The target is UPF0342 protein RBAM_010030 from Bacillus velezensis. Its site is largely helical, mixing hydrophobic side chains with many glutamines. None of these nanobodies has been made or assayed; structures and outcomes alike are computed.

Target: MAVHFYDAAYDLEKALRNSDEYSRLRGLYDQVNADESAKRMFDNFRNVQLQLQQKQMSGEEITQEEVEQAQKTVALVQQHELISQLMEAEQRMSMLIGELNKIIMKPLEELYGSQQ

Starting nanobody: EVQLLESGGGEVQPGGSLRLSCAASGFLIIFTPTSWYRQAPGKQREWVSTIDFFGTTDYAESVKGRFTISRDNAKNTLYLQMSSLRAEDTAVYYCAAKPRNYFLGFGGGGGEKKYWGQGTLVTVKP

Here is the predicted structure of the unmutated complex.
Amino acid sequence: MAVHFYDAAYDLEKALRNSDEYSRLRGLYDQVNADESAKRMFDNFRNVQLQLQQKQMSGEEITQEEVEQAQKTVALVQQHELISQLMEAEQRMSMLIGELNKIIMKPLEELYGSQQ
Amino acid sequence: EVQLLESGGGEVQPGGSLRLSCAASGFLIIFTPTSWYRQAPGKQREWVSTIDFFGTTDYAESVKGRFTISRDNAKNTLYLQMSSLRAEDTAVYYCAAKPRNYFLGFGGGGGEKKYWGQGTLVTVKP
């Protein structure tokens, strides 16, 4: 059993839970979900995003009407102060996770990478 | 599978114009920050311009006022309109994207991989 890997992973999880990035994300998420109007708007945005991503991954054509609906939904969430802050916090969290993943993957990238 | 395919490069006289295109597949550009980079012979790849999720554009100082980034969400295509071209703009131009799932801000690593196209050559003749 590779307990050392899992101990380090749980330490990382704990650090993430205590981070400013997570605290901000959680606070904004709770605020959006406590506001019925904001929650409905955000849920609609996520459903539109998911549906179109699934269509593109399956090779289905995305219609002009679907694109126009997505544009309207994007405009609505961009104008909403609380939702736009939540989306910015999600972006910062995603960047943090990406940086951590680069660190984790570094041994494999070094092994398979090439240099002259 | 995420792919980016650039086109529209070619030869142009100084002061001329070109429009580059980058067709995206495997993700939707309306949800994804996308960028242009360029690499002149013997130089490092440098950032040129970005359009973010909110539609906000940003440009390297060397191209500001001459280049315009835009996108056509229906065609899932990123554009770079280049004008007032100079010899120093000669380079291979690449589009780049880091697809994300805004749903949680991360999938198996939060949109961890940056994807590049194969590039399109722009030559500004002396």

Numbering is sequential along each chain. Initially, the binder's CDR1 lies against target F45, Q49, L52 and V74, CDR2 reaches Q78 and M87, and CDR3 meets R46 and M87. Each step modifies the incumbent, the best design so far.

## Step 1

True or false: N101→E with L104→F is predicted to favor binding? False; it makes little difference, and both are dropped. In CDR3, residue 104 trades a faint touch on target R46 for packing against M93 and S94, while residue 101 stays peripheral. Binder F53 loses its backbone hydrogen bond to target Q78, perhaps offsetting the gain.

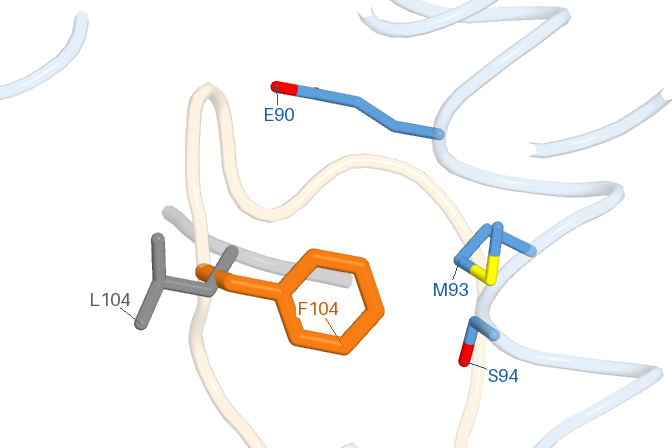
L104→F near target E90, M93 and S94, with the old side chain gray, the new orange and target residues blue. Each close-up shows one of several predicted models, with close polar atoms joined by dashes; the text follows the consensus of the predictions, so the two can differ.

## Step 2

Would F31→D with F54→H be a step backward? Yes, predicted binding worsens, and neither is kept. Beforehand, CDR1's F31 rests on target F45, Q49 and V74, and CDR2's F54 on Q78 and E88. The variant cannot be placed reliably, but putting aspartate's charge against hydrophobic residues is plausibly costly.

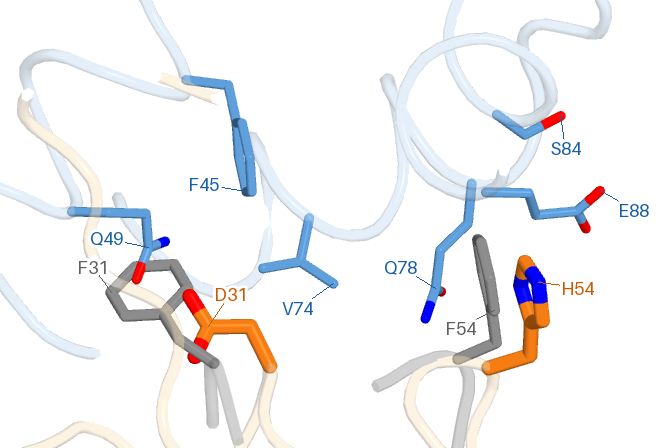
F31→D and F54→H near target F45, V74 and Q78.

## Step 3

Where does L28→V with R100→E stand against the incumbent? Level in predicted binding, so neither stays. In CDR1, valine retains leucine's contacts with target L52, Q56 and I62 and adds a backbone hydrogen bond to Q53. CDR3's previously marginal residue 100 bonds to target S94, but binder I30 and F53 leave target V74, possibly cancelling the benefit.

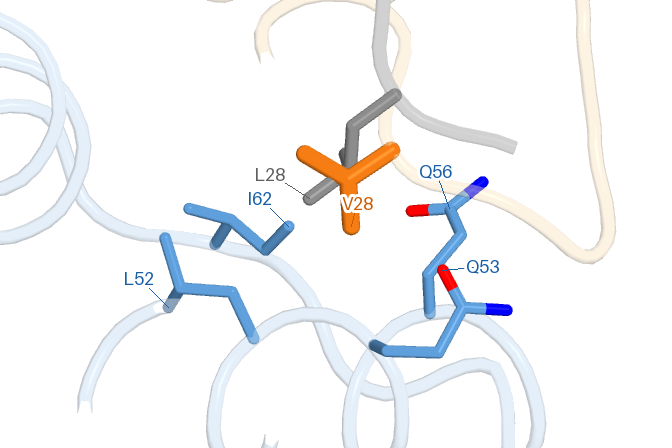
L28→V near target L52, Q53, Q56 and I62.

## Step 4

True or false: F31→Y with L104→F is predicted to favor binding? True, and both enter the incumbent. Tyrosine keeps the ring against target F45, Q49 and V74, and its hydroxyl may suit this partly polar patch. Residue 104, formerly grazing target R46, now also brushes F42 and E90. These similar contacts leave the gain unexplained.

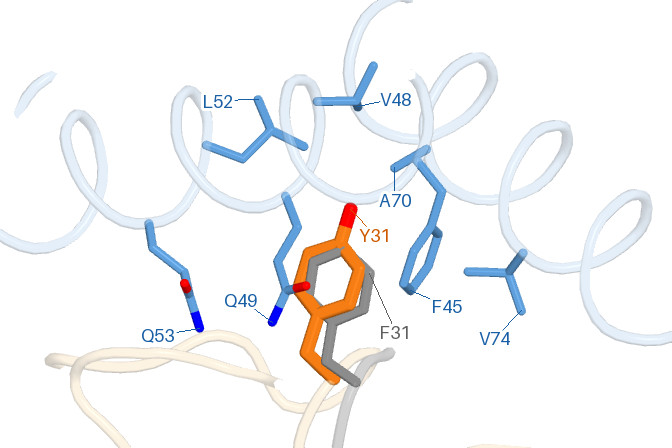
F31→Y near target F45, Q49 and V74.

## Step 5

Would R100→Y with F104→L set the binder back? No, predicted binding improves, and both carry forward, restoring the original leucine. Neither position holds a steady target contact before or after. Binder F103 gains packing against target R46, so the effect may come indirectly through CDR3's shape.

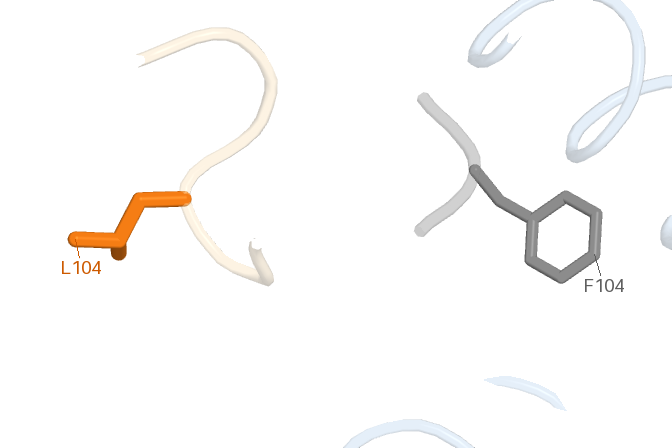
F104→L, with the old binder overlaid on the new pose and no target residue close enough to draw.

## Step 6

Where does Y100→E with F103→L leave the binder? Level with the incumbent in predicted binding; neither is adopted. Residue 103 moves from target R46 and Q49 to F45 and M87, reasonable partners for leucine. Residue 100, previously free, merely skims target S94, and binder F106 loses target M93.

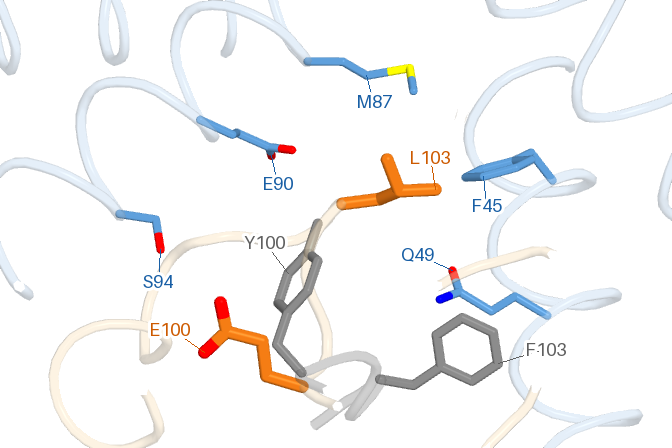
Y100→E and F103→L near target F45, M87 and S94, with the old binder overlaid.

## Step 7

True or false: N101→Q with F103→L is predicted to favor binding? False; it is about unchanged, and the incumbent stays. Residue 101 swaps glancing contacts with target Q49 and Q53 for one with Q91. Residue 103 leaves target R46 and Q49 for Q53, apparently relocating contact without improving it.

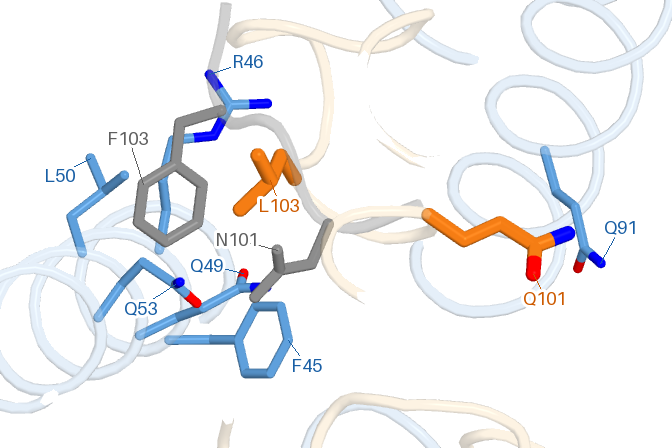
N101→Q and F103→L near target R46, Q53 and Q91.

## Step 8

Would F103→L with E112→G be a step backward? No, predicted binding stands still, and both are discarded. Glycine removes CDR3 residue 112's light touch on target S94 and M95. Residue 103 now leaves target R46 and Q49 for M93 and I97; leucine's varying partners suggest it has no settled home.

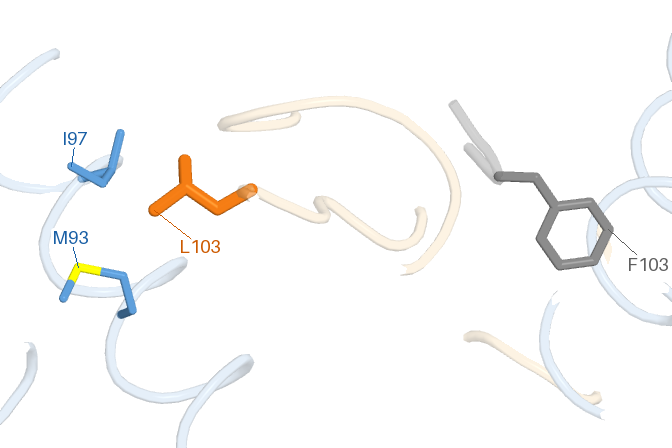
F103→L near target M93 and I97, with the old binder overlaid.

## Step 9

Where does F106→K with E112→W stand? Level in predicted binding, so the incumbent holds. In CDR3, lysine gives up phenylalanine's packing against target L25, E90, M93 and S94. Tryptophan turns a marginal position into one resting on target S94 and I97, so one ring may compensate for the other.

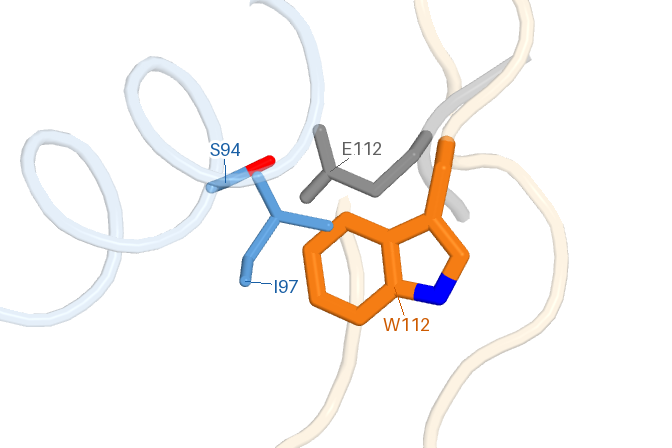
E112→W near target S94 and I97, with the old binder overlaid.

## Step 10

True or false: Y31→H with F103→Y is predicted to favor binding? False; predicted binding is far worse, and both are rejected. The original rings meet target F45 and Q49 from position 31, and R46 and Q49 from 103. No dependable pose emerges to explain the loss, though greater polarity may weaken either ring's packing.

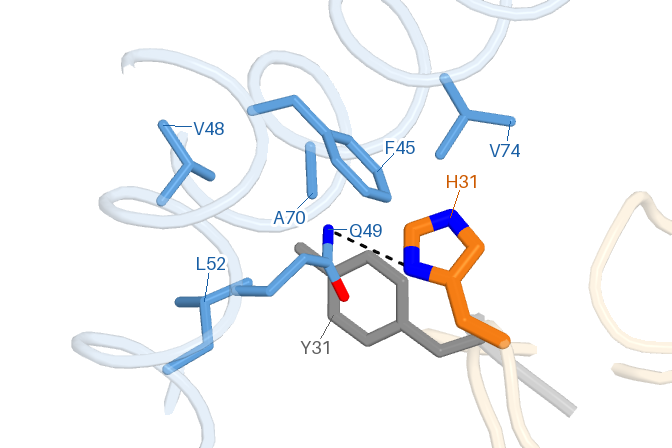
Y31→H near target F45, Q49 and L52.

## Step 11

Would Y31→F with F106→G set the binder back? Yes, predicted binding worsens; neither stays. Residue 31 keeps target F45 and Q49 and adds L52 and A70. Glycine surrenders packing against target L25, E90 and M93 and only grazes S94. Lost surface or a looser loop could be responsible, as could the missing hydroxyl.

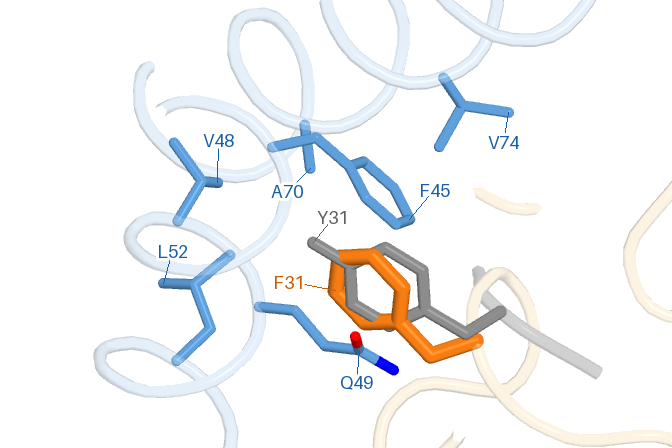
Y31→F near target F45, Q49, L52 and A70.

## Step 12

Where does F103→W with F106→L stand against the incumbent? Probably behind in predicted binding, so both are dropped. Tryptophan adds target F45, L50 and E90 to R46 and Q49, while residue 106 abandons the patch around target M93 for L50. Broader contact at one position may not repay that departure.

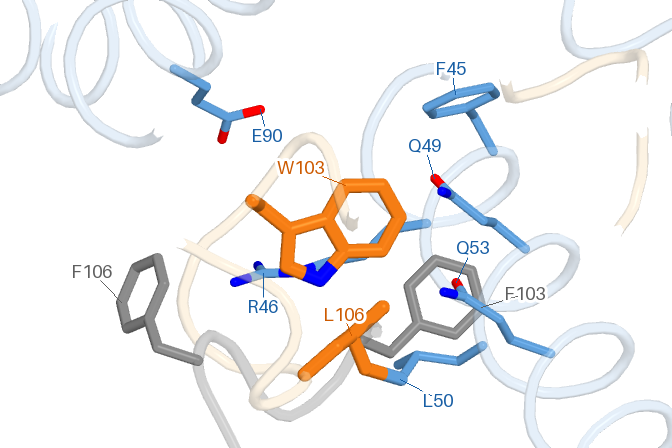
F103→W and F106→L near target F45, R46 and L50, with the old binder overlaid.

## Step 13

True or false: F27→T with F103→I is predicted to favor binding? False; it is essentially unaffected, and neither is kept. CDR1's residue 27 still bonds to target Q56 through its backbone, which may explain why the ring seems dispensable. Isoleucine at 103 retains target R46 but loses Q49.

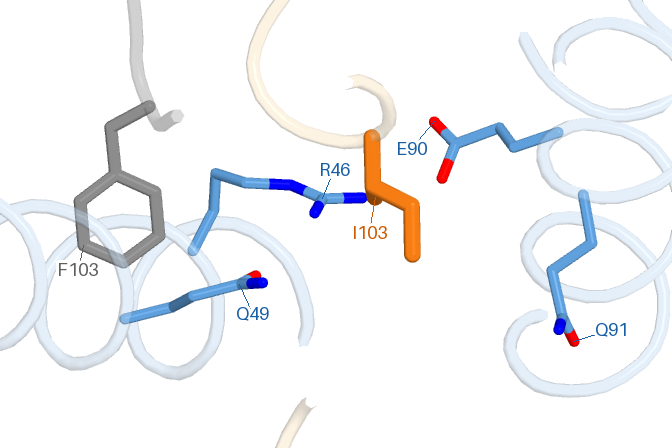
F103→I near target R46 and Q49, with the old binder overlaid.

## Step 14

Would F53→V with E112→Y be a step backward? No, a predicted step forward, and both join the incumbent. In CDR2, valine keeps target V74 but releases F45 and M87, and binder F54 picks up the latter. Residue 112 goes from brushing target S94 and M95 to lying on G98, whose lack of a side chain may accommodate a ring. Binder Y100 also gains packing and a hydrogen bond with target E90. Neither change can be credited alone.

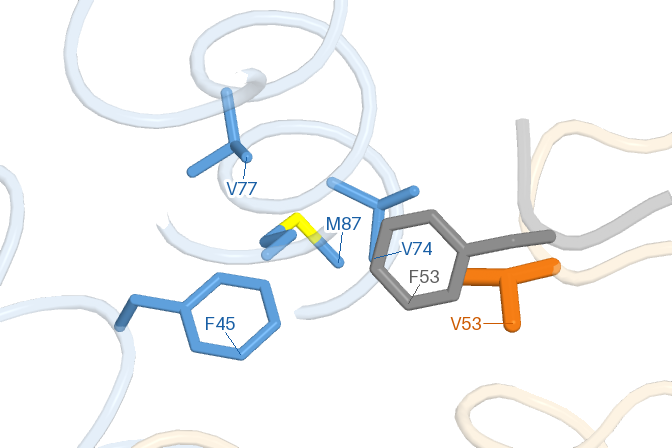
F53→V near target F45, V74 and M87.

## Step 15

Where does F54→T with Y102→F leave the binder? Behind the incumbent in predicted binding; neither is adopted. Threonine keeps target Q78 but loses V74 and M87. CDR3's residue 102 leaves target F45, M87 and Q91 for L25 and E90, forfeiting hydrogen bonds to Q49 and Q91. Both the lost ring and the lost hydroxyl may matter.

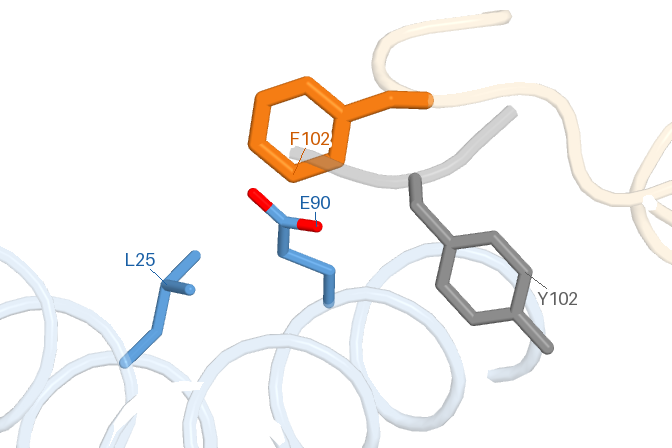
Y102→F near target L25 and E90, with the old binder overlaid.

## Step 16

True or false: N101→H with G105→K is predicted to favor binding? False; it stays about the same, and the incumbent remains. Histidine preserves asparagine's hydrogen bond to target Q53 and adds packing there, while CDR3's residue 105 finds no lasting partner either way. Lost hydrogen bonds to target E90 and R46 may balance the gain.

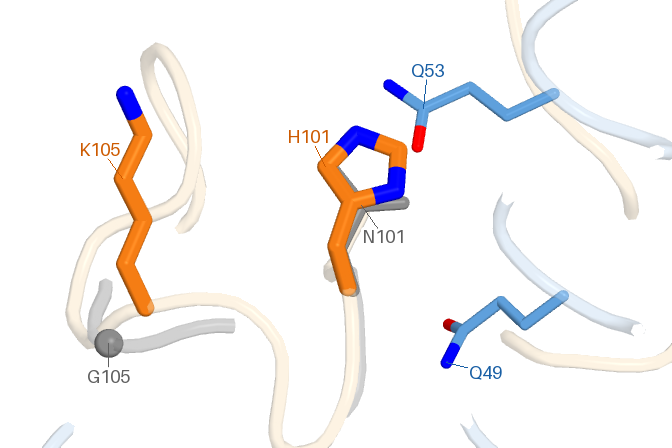
N101→H and G105→K near target Q49 and Q53.

## Which design comes out best?

The step 14 design, carrying F31→Y, F53→V, R100→Y and E112→Y, is predicted to bind far better than the start, with moderate confidence in its modelled interface.

Final nanobody: EVQLLESGGGEVQPGGSLRLSCAASGFLIIYTPTSWYRQAPGKQREWVSTIDVFGTTDYAESVKGRFTISRDNAKNTLYLQMSSLRAEDTAVYYCAAKPYNYFLGFGGGGGYKKYWGQGTLVTVKP

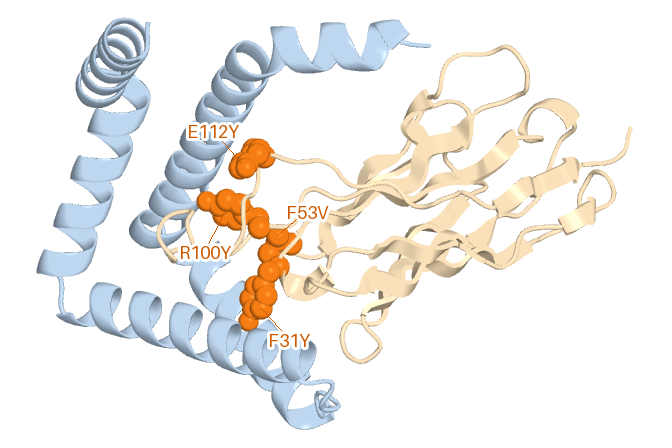
The final complex, with the target pale blue, the binder pale orange and side chains differing from the start as orange spheres.

## What does this target want from a binder?

The predictions favor aromatic rings spread across the helices. Binder Y31, Y102 and F103 gather around target F45, while F54 spans target V74, Q78 and M87. Binder F106 covers target M93 and S94, and Y112 lies on target G98. Aliphatic side chains serve at binder positions 28, 30, 53 and 104.

Tyrosine appears useful where packing meets a polar partner: binder Y100 hydrogen-bonds to target E90, and Y102 to target Q91. Binder N101 supplies another polar link, to target Q53.

The predictions disfavor variants with aspartate or histidine at binder position 31, histidine or threonine at 54, phenylalanine at 102, tyrosine at 103 or glycine at 106. Each comes paired with another change, so individual blame remains uncertain.